The target was the IrrE N-terminal-like domain-containing protein from Betaproteobacteria.

Target sequence: MPSGPGYRTRTDGIIVPPRSKDNIAANAAVLREFLRLQDRPYFPVVEVYEALDLLYEGARFEVLEMEEMGNDHGRTYPDKNLIFIREDVYEKACKGEARDRFTMCHELGHLMMHRGVALSRIDPRNPPKIYRNSEWQADTFASHLLMPSSLIARCRSPLPVTTDFGVSIDAALARWGDMNKA

Starting binder sequence: MTKKELAKKATKKYSEENGISKKRAKKLEKFIILLLELSDVESPEAVDNFVRDFIEDYVELQQ

Structure prediction before any mutation:
């Protein structure tokens, strides 16, 4: 397979150069700042996908049918500037569904952070430290892109986070808990 | 002029000044209008500044 691993399923990951939470949050913040969205709670991920070519020349996404994607909600080939999104995920994200918006942010994280990475599939018997796991990094990126620390710090409780940021209650509670432990 | 019309005018102006192709400028225009509609930017001067600054950052990103 000449295209390397890509991120064909969410359970498949590769070993990547380590990144801290702070590094990943900074990458998410840079994207928001470039887009002039740093002060806006709701991240318009579907609309941003329509403009991927402006972020990386030639970058695009394609919506593929359920039959073609199987259990993969999304697949990203960073070195080909290409993201695949399963049709139901895309349709739900267009309607504002939180899980599906998160999936699209997750794949965007692969596009931004996982270029030029040597192919090294994770061996389940000898997993790397989590900060070297591609899927943890992409999940962390999506979380901080959707819920910037500076903005959720202004919230009085986790419930407004769900509505204002367009995220699930589980995602909001996780970020709220992290912010309030520090 | 409407915010949309101001954005179109400014995008054409600053794209031409920065050597951006007409095809690319049309893509920028569509996205810039979206970003302005999501923002609180309303005055003609603020719209012009927004577009100029975004296009300059876009050009820097391409380098």

All structures and binding effects here were computed, and experiments might show otherwise.

With lysine in place of Asp53, the binder was predicted to bind less strongly than the starting design, which remained the incumbent. Both residues, in the binder's third helix, made a backbone hydrogen bond to target Arg36. Contacts alone did not explain the loss, though a positive charge beside that arginine may have been unfavorable.

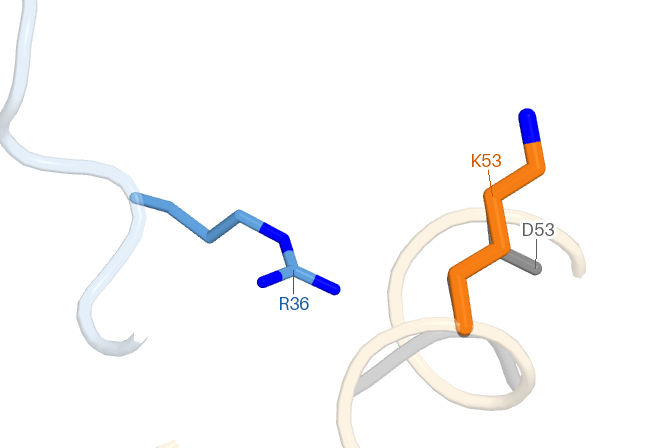
Lysine in place of binder Asp53 near target Arg36, with the old side chain gray, the new one orange and the target blue. Only one of the repeated predictions is pictured each time, with dashes for its possible hydrogen bonds; the text counts only contacts that most of the models share.

The design with tyrosine in place of Phe31 lost heavily to the incumbent on predicted affinity. In the second helix, phenylalanine had packed against target Leu35, Val48, Ala51 and Leu54. Tyrosine hydrogen-bonded to that Leu35's backbone but lost Val48, while third-helix packing on target Phe34 and Arg36 thinned. Accommodating a hydroxyl in this nonpolar patch may have shifted the binder.

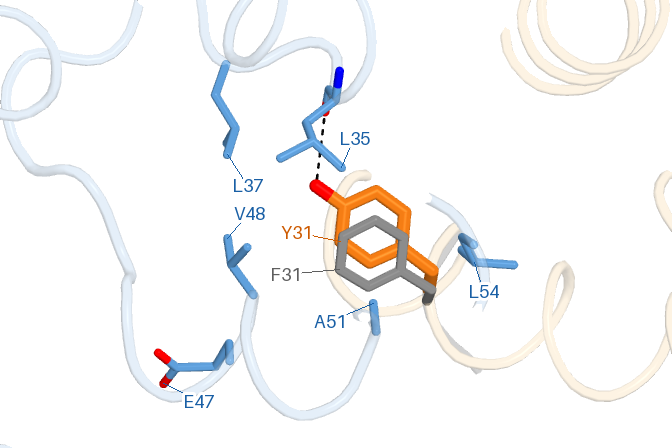
Tyrosine in place of binder Phe31, with target Leu35, Val48, Ala51 and Leu54.

Glutamine in place of Asp57 greatly weakened the modelled interaction. This third-helix aspartate had rested against target Phe34 and formed a salt bridge with target Arg36. The new design could not be placed reliably, plausibly because a neutral amide could not supply that charge pairing.

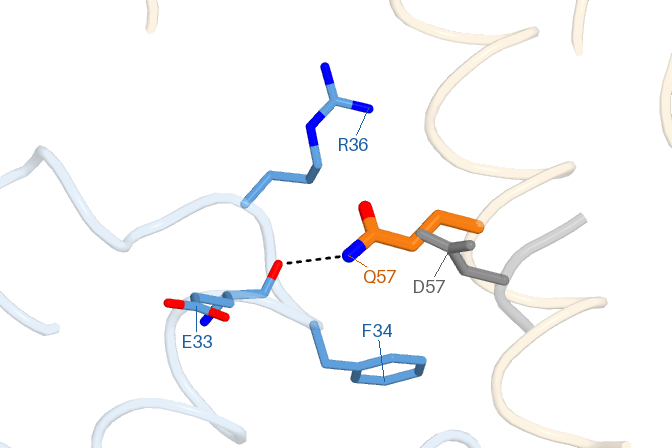
Glutamine in place of binder Asp57, with target Glu33, Phe34 and Arg36.

The design with leucine in place of Phe50 was expected to bind far less avidly than the incumbent. The third-helix ring had lain against target Arg36, whereas leucine held no lasting contact. New packing between binder Tyr58 and target Phe34 did not compensate. An aromatic face probably suited the arginine's flat, charged group better.

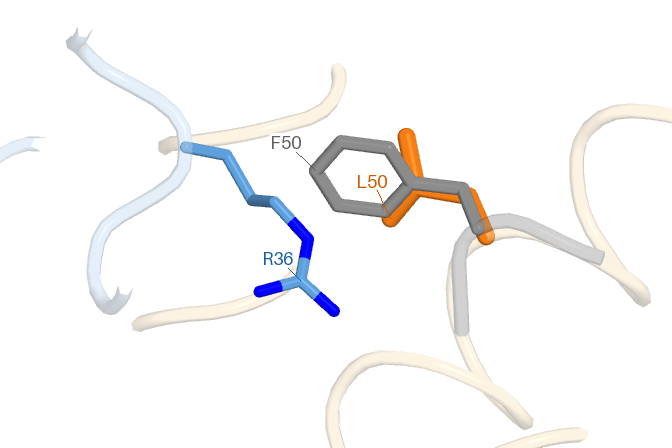
Leucine in place of binder Phe50, with target Arg36.

With aspartate in place of Leu38, the binder was predicted to bind much less strongly. This second-helix leucine had packed against target Arg40 and Pro44 and made a backbone hydrogen bond to that arginine. No dependable binding arrangement emerged with aspartate, suggesting that nonpolar bulk mattered more here than an opposite charge.

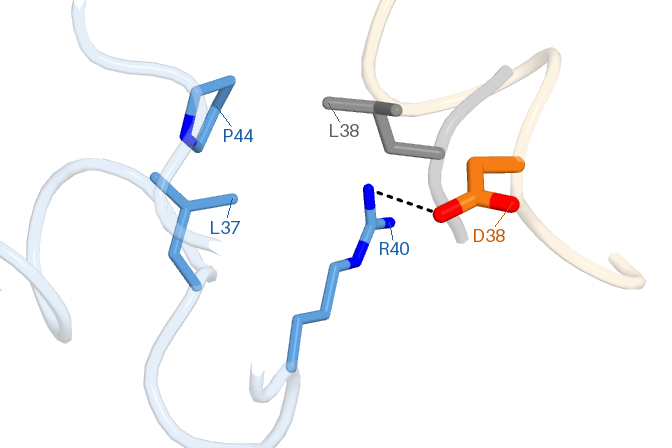
Aspartate in place of binder Leu38, with target Leu37, Arg40 and Pro44.

The design combining histidine in place of Arg24 with serine in place of Asp57 fell far behind on predicted affinity. Second-helix Arg24 had formed a salt bridge with target Asp53, as binder Asp57 had with target Arg36. Removing both charges left the binder's placement uncertain, and the cost could not be divided between the substitutions.

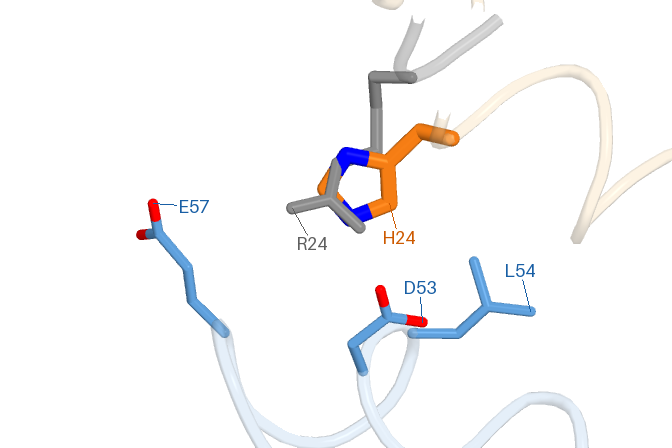
Histidine in place of binder Arg24, with target Asp53, Leu54 and Glu57.

Arginine in place of Leu61 strengthened the modelled interaction, and this design became the incumbent. Near the end of the third helix, leucine had packed against target Phe34 and Leu55. Arginine kept the Phe34 contact and hydrogen-bonded to the backbone of Leu55. Its long stem and polar tip apparently served both needs.

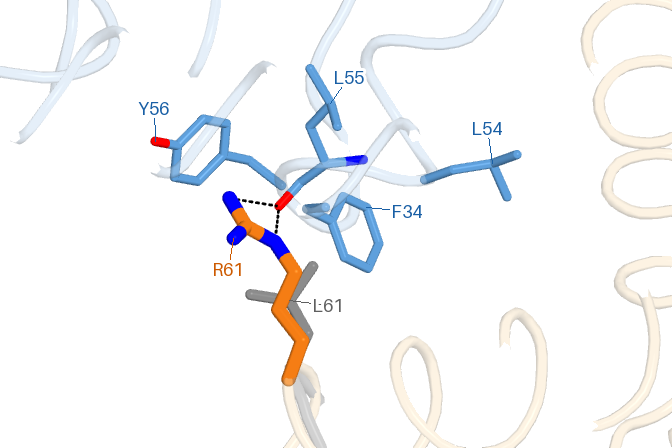
Arginine in place of binder Leu61, with target Phe34, Leu54, Leu55 and Tyr56.

The design with lysine in place of Arg24 and isoleucine in place of Phe31 was expected to bind far less avidly than the new incumbent. Arginine had held target Asp53 by a salt bridge and a hydrogen bond to its backbone, but lysine only grazed it. Isoleucine kept just target Leu54 from the ring's nonpolar patch, and binder Arg61 lost its hydrogen bond. Either substitution could have been responsible.

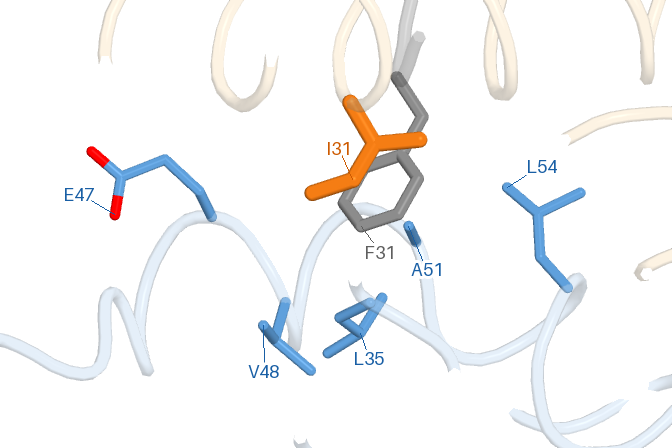
Isoleucine in place of binder Phe31, with target Leu35, Val48, Ala51 and Leu54.

With methionine in place of Leu28, the binder was predicted to bind much less strongly. Both residues packed against target Leu54 from the second helix. Elsewhere, binder Leu38 stopped packing on target Arg40 and binder Arg61 lost its hydrogen bond, so the change in shape may have disturbed how the whole binder sat.

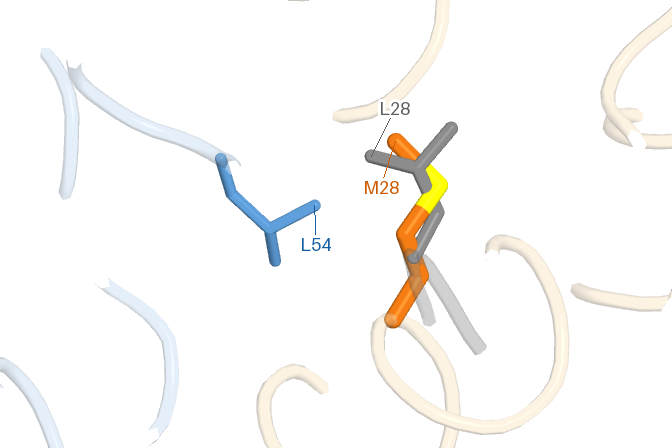
Methionine in place of binder Leu28, with target Leu54.

The design with tyrosine in place of Leu28 also lost by a wide margin on predicted affinity. Where leucine had met target Leu54, the larger ring yielded no trustworthy model of the complex. Together with the methionine result, this suggested a space closely fitted to leucine.

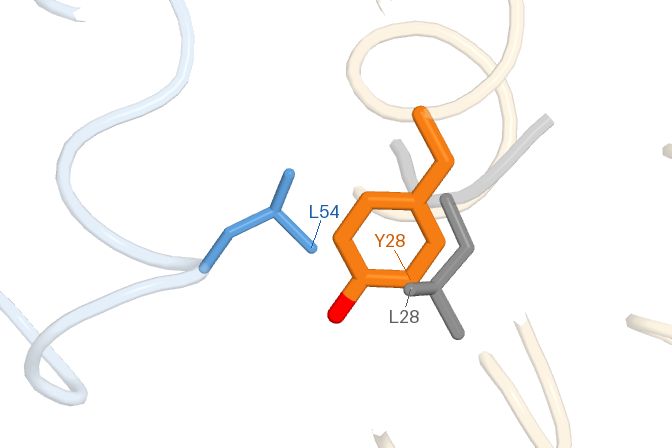
Tyrosine in place of binder Leu28, with target Leu54.

Histidine in place of Arg61 sharply weakened the modelled interaction. Like arginine, it packed against target Phe34 and hydrogen-bonded to the backbone of target Leu55, although binder Asp57 lost its own contact with that phenylalanine. These contacts did little to explain so large a drop, and showed that the hydrogen bond alone was not enough.

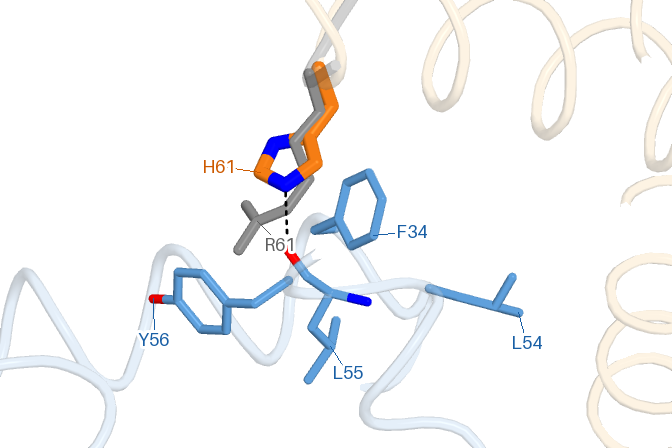
Histidine in place of binder Arg61, with target Phe34, Leu54, Leu55 and Tyr56.

The design with glutamine in place of Leu34 and tyrosine in place of Phe50 was expected to bind about as avidly as the incumbent, which was retained. Glutamine, in the second helix, preserved the packing on target Glu47, and tyrosine kept a ring against target Arg36. Target Arg40 gained a salt bridge with binder Asp40 but lost packing from binder Leu38. The pair seemed tolerated, though opposing effects could have cancelled.

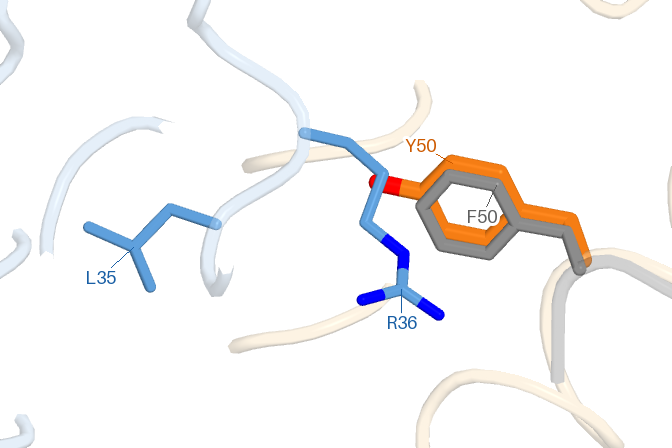
Tyrosine in place of binder Phe50, with target Leu35 and Arg36.

With tyrosine in place of Asn18 and leucine in place of Arg61, the binder was predicted to bind much less strongly. Position 18, in the first helix, had no stable target contact with either residue. Leucine kept target Phe34 but gave up the hydrogen bond to target Leu55. That agreed with the earlier preference for arginine, although the tyrosine may have contributed indirectly.

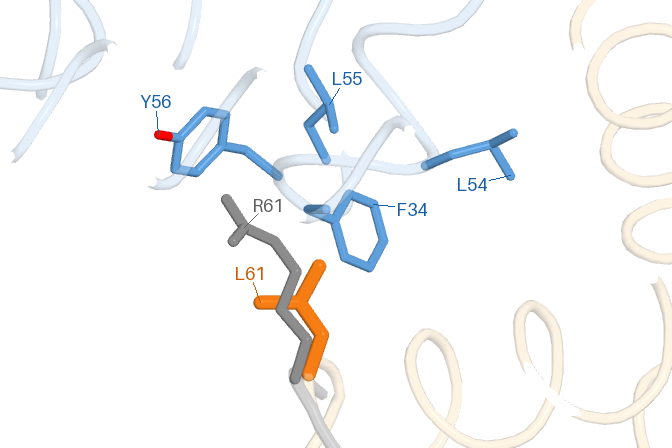
Leucine in place of binder Arg61, with target Phe34, Leu54, Leu55 and Tyr56.

The design with glutamate in place of Lys27 lost to the incumbent on predicted affinity. This second-helix lysine had formed a salt bridge with target Asp53. Glutamate put a negative charge close to the same aspartate, presumably turning attraction into repulsion.

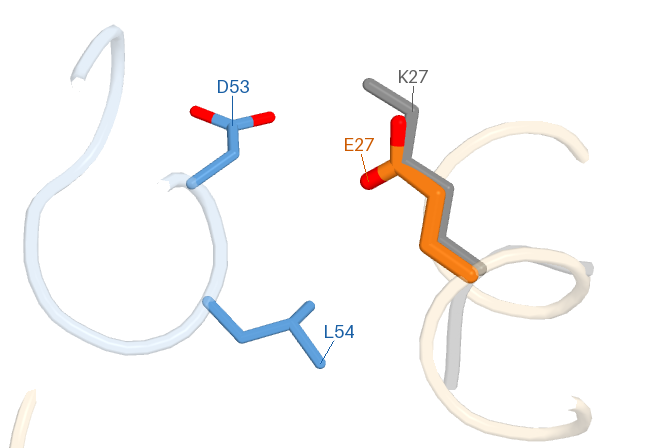
Glutamate in place of binder Lys27, with target Asp53 and Leu54.

Serine in place of the binder's Asp53 strengthened the modelled interaction, and this design took over as incumbent, carrying Arg61 forward. In the previous incumbent, the aspartate had only brushed target Arg36. Serine engaged it through both backbone and side-chain hydrogen bonding. A small hydroxyl group seemed to fit there better than either aspartate or lysine.

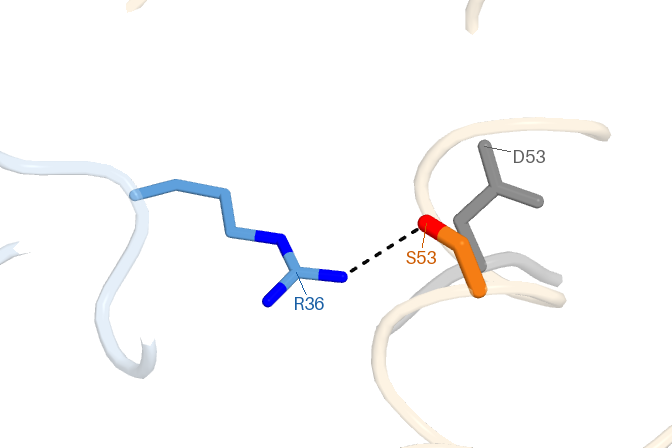
Serine in place of binder Asp53, with target Arg36.

The design with leucine in place of Phe31 and phenylalanine in place of Leu34 was expected to bind more avidly than the incumbent, and replaced it. Leucine kept target Ala51 and Leu54 but released target Leu35 and Val48, while the new ring added target Pro44 to the existing Glu47 contact. Binder Lys27 and Leu35 also gained packing on target Leu54 and Leu37, respectively. Moving the aromatic bulk one turn along the helix may have improved the fit, but neither substitution was tested alone.

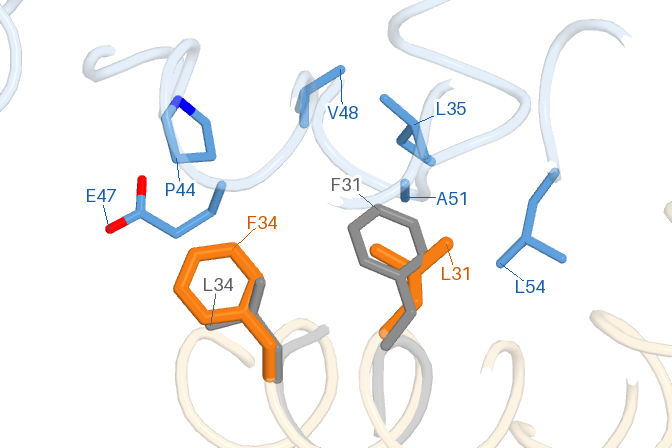
Leucine in place of binder Phe31 and phenylalanine in place of binder Leu34, with target Leu35, Pro44, Glu47, Val48, Ala51 and Leu54.

That design, carrying Leu31, Phe34, Ser53 and Arg61, was the best overall. Its interface was modelled with confidence, and its predicted binding was far stronger than that of the starting design.

Final binder sequence: MTKKELAKKATKKYSEENGISKKRAKKLEKLIIFLLELSDVESPEAVDNFVRSFIEDYVERQQ

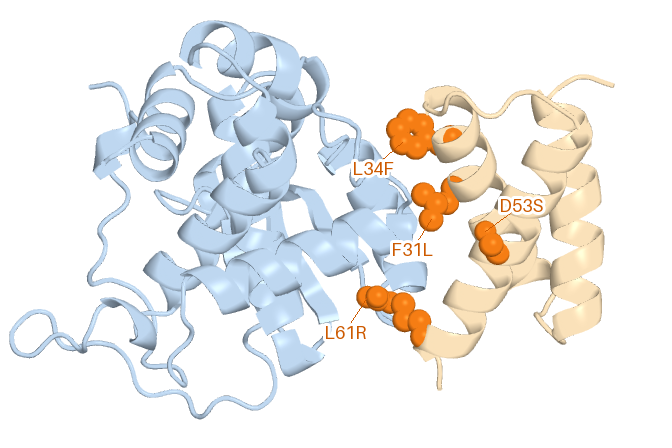
The whole final complex, with the target pale blue, the binder pale orange and the side chains that differ from the start as orange spheres.

On the binder's second helix, the predictions favored positive charges at Arg24 and Lys27 facing target Asp53, followed by a closely fitted nonpolar face. That face comprised Leu28 against target Leu54, Leu31 and Phe34 as a pair spanning target Pro44 to Leu54, Leu35 against target Leu35 and Leu37, and Leu38 against target Arg40.

On the third helix, they favored surrounding target Arg36 with an aromatic ring at binder position 50, a small hydroxyl at 53 and a carboxylate at 57. Binder Phe54 and Tyr58, never varied, packed on target Phe34, as did Arg61, which also reached the backbone of target Leu55.

The predictions argued against acidic residues at binder positions 27 and 38, methionine or tyrosine at 28, tyrosine at 31, leucine at 50, lysine at 53, loss of the charge at 57, and shorter replacements for Arg61.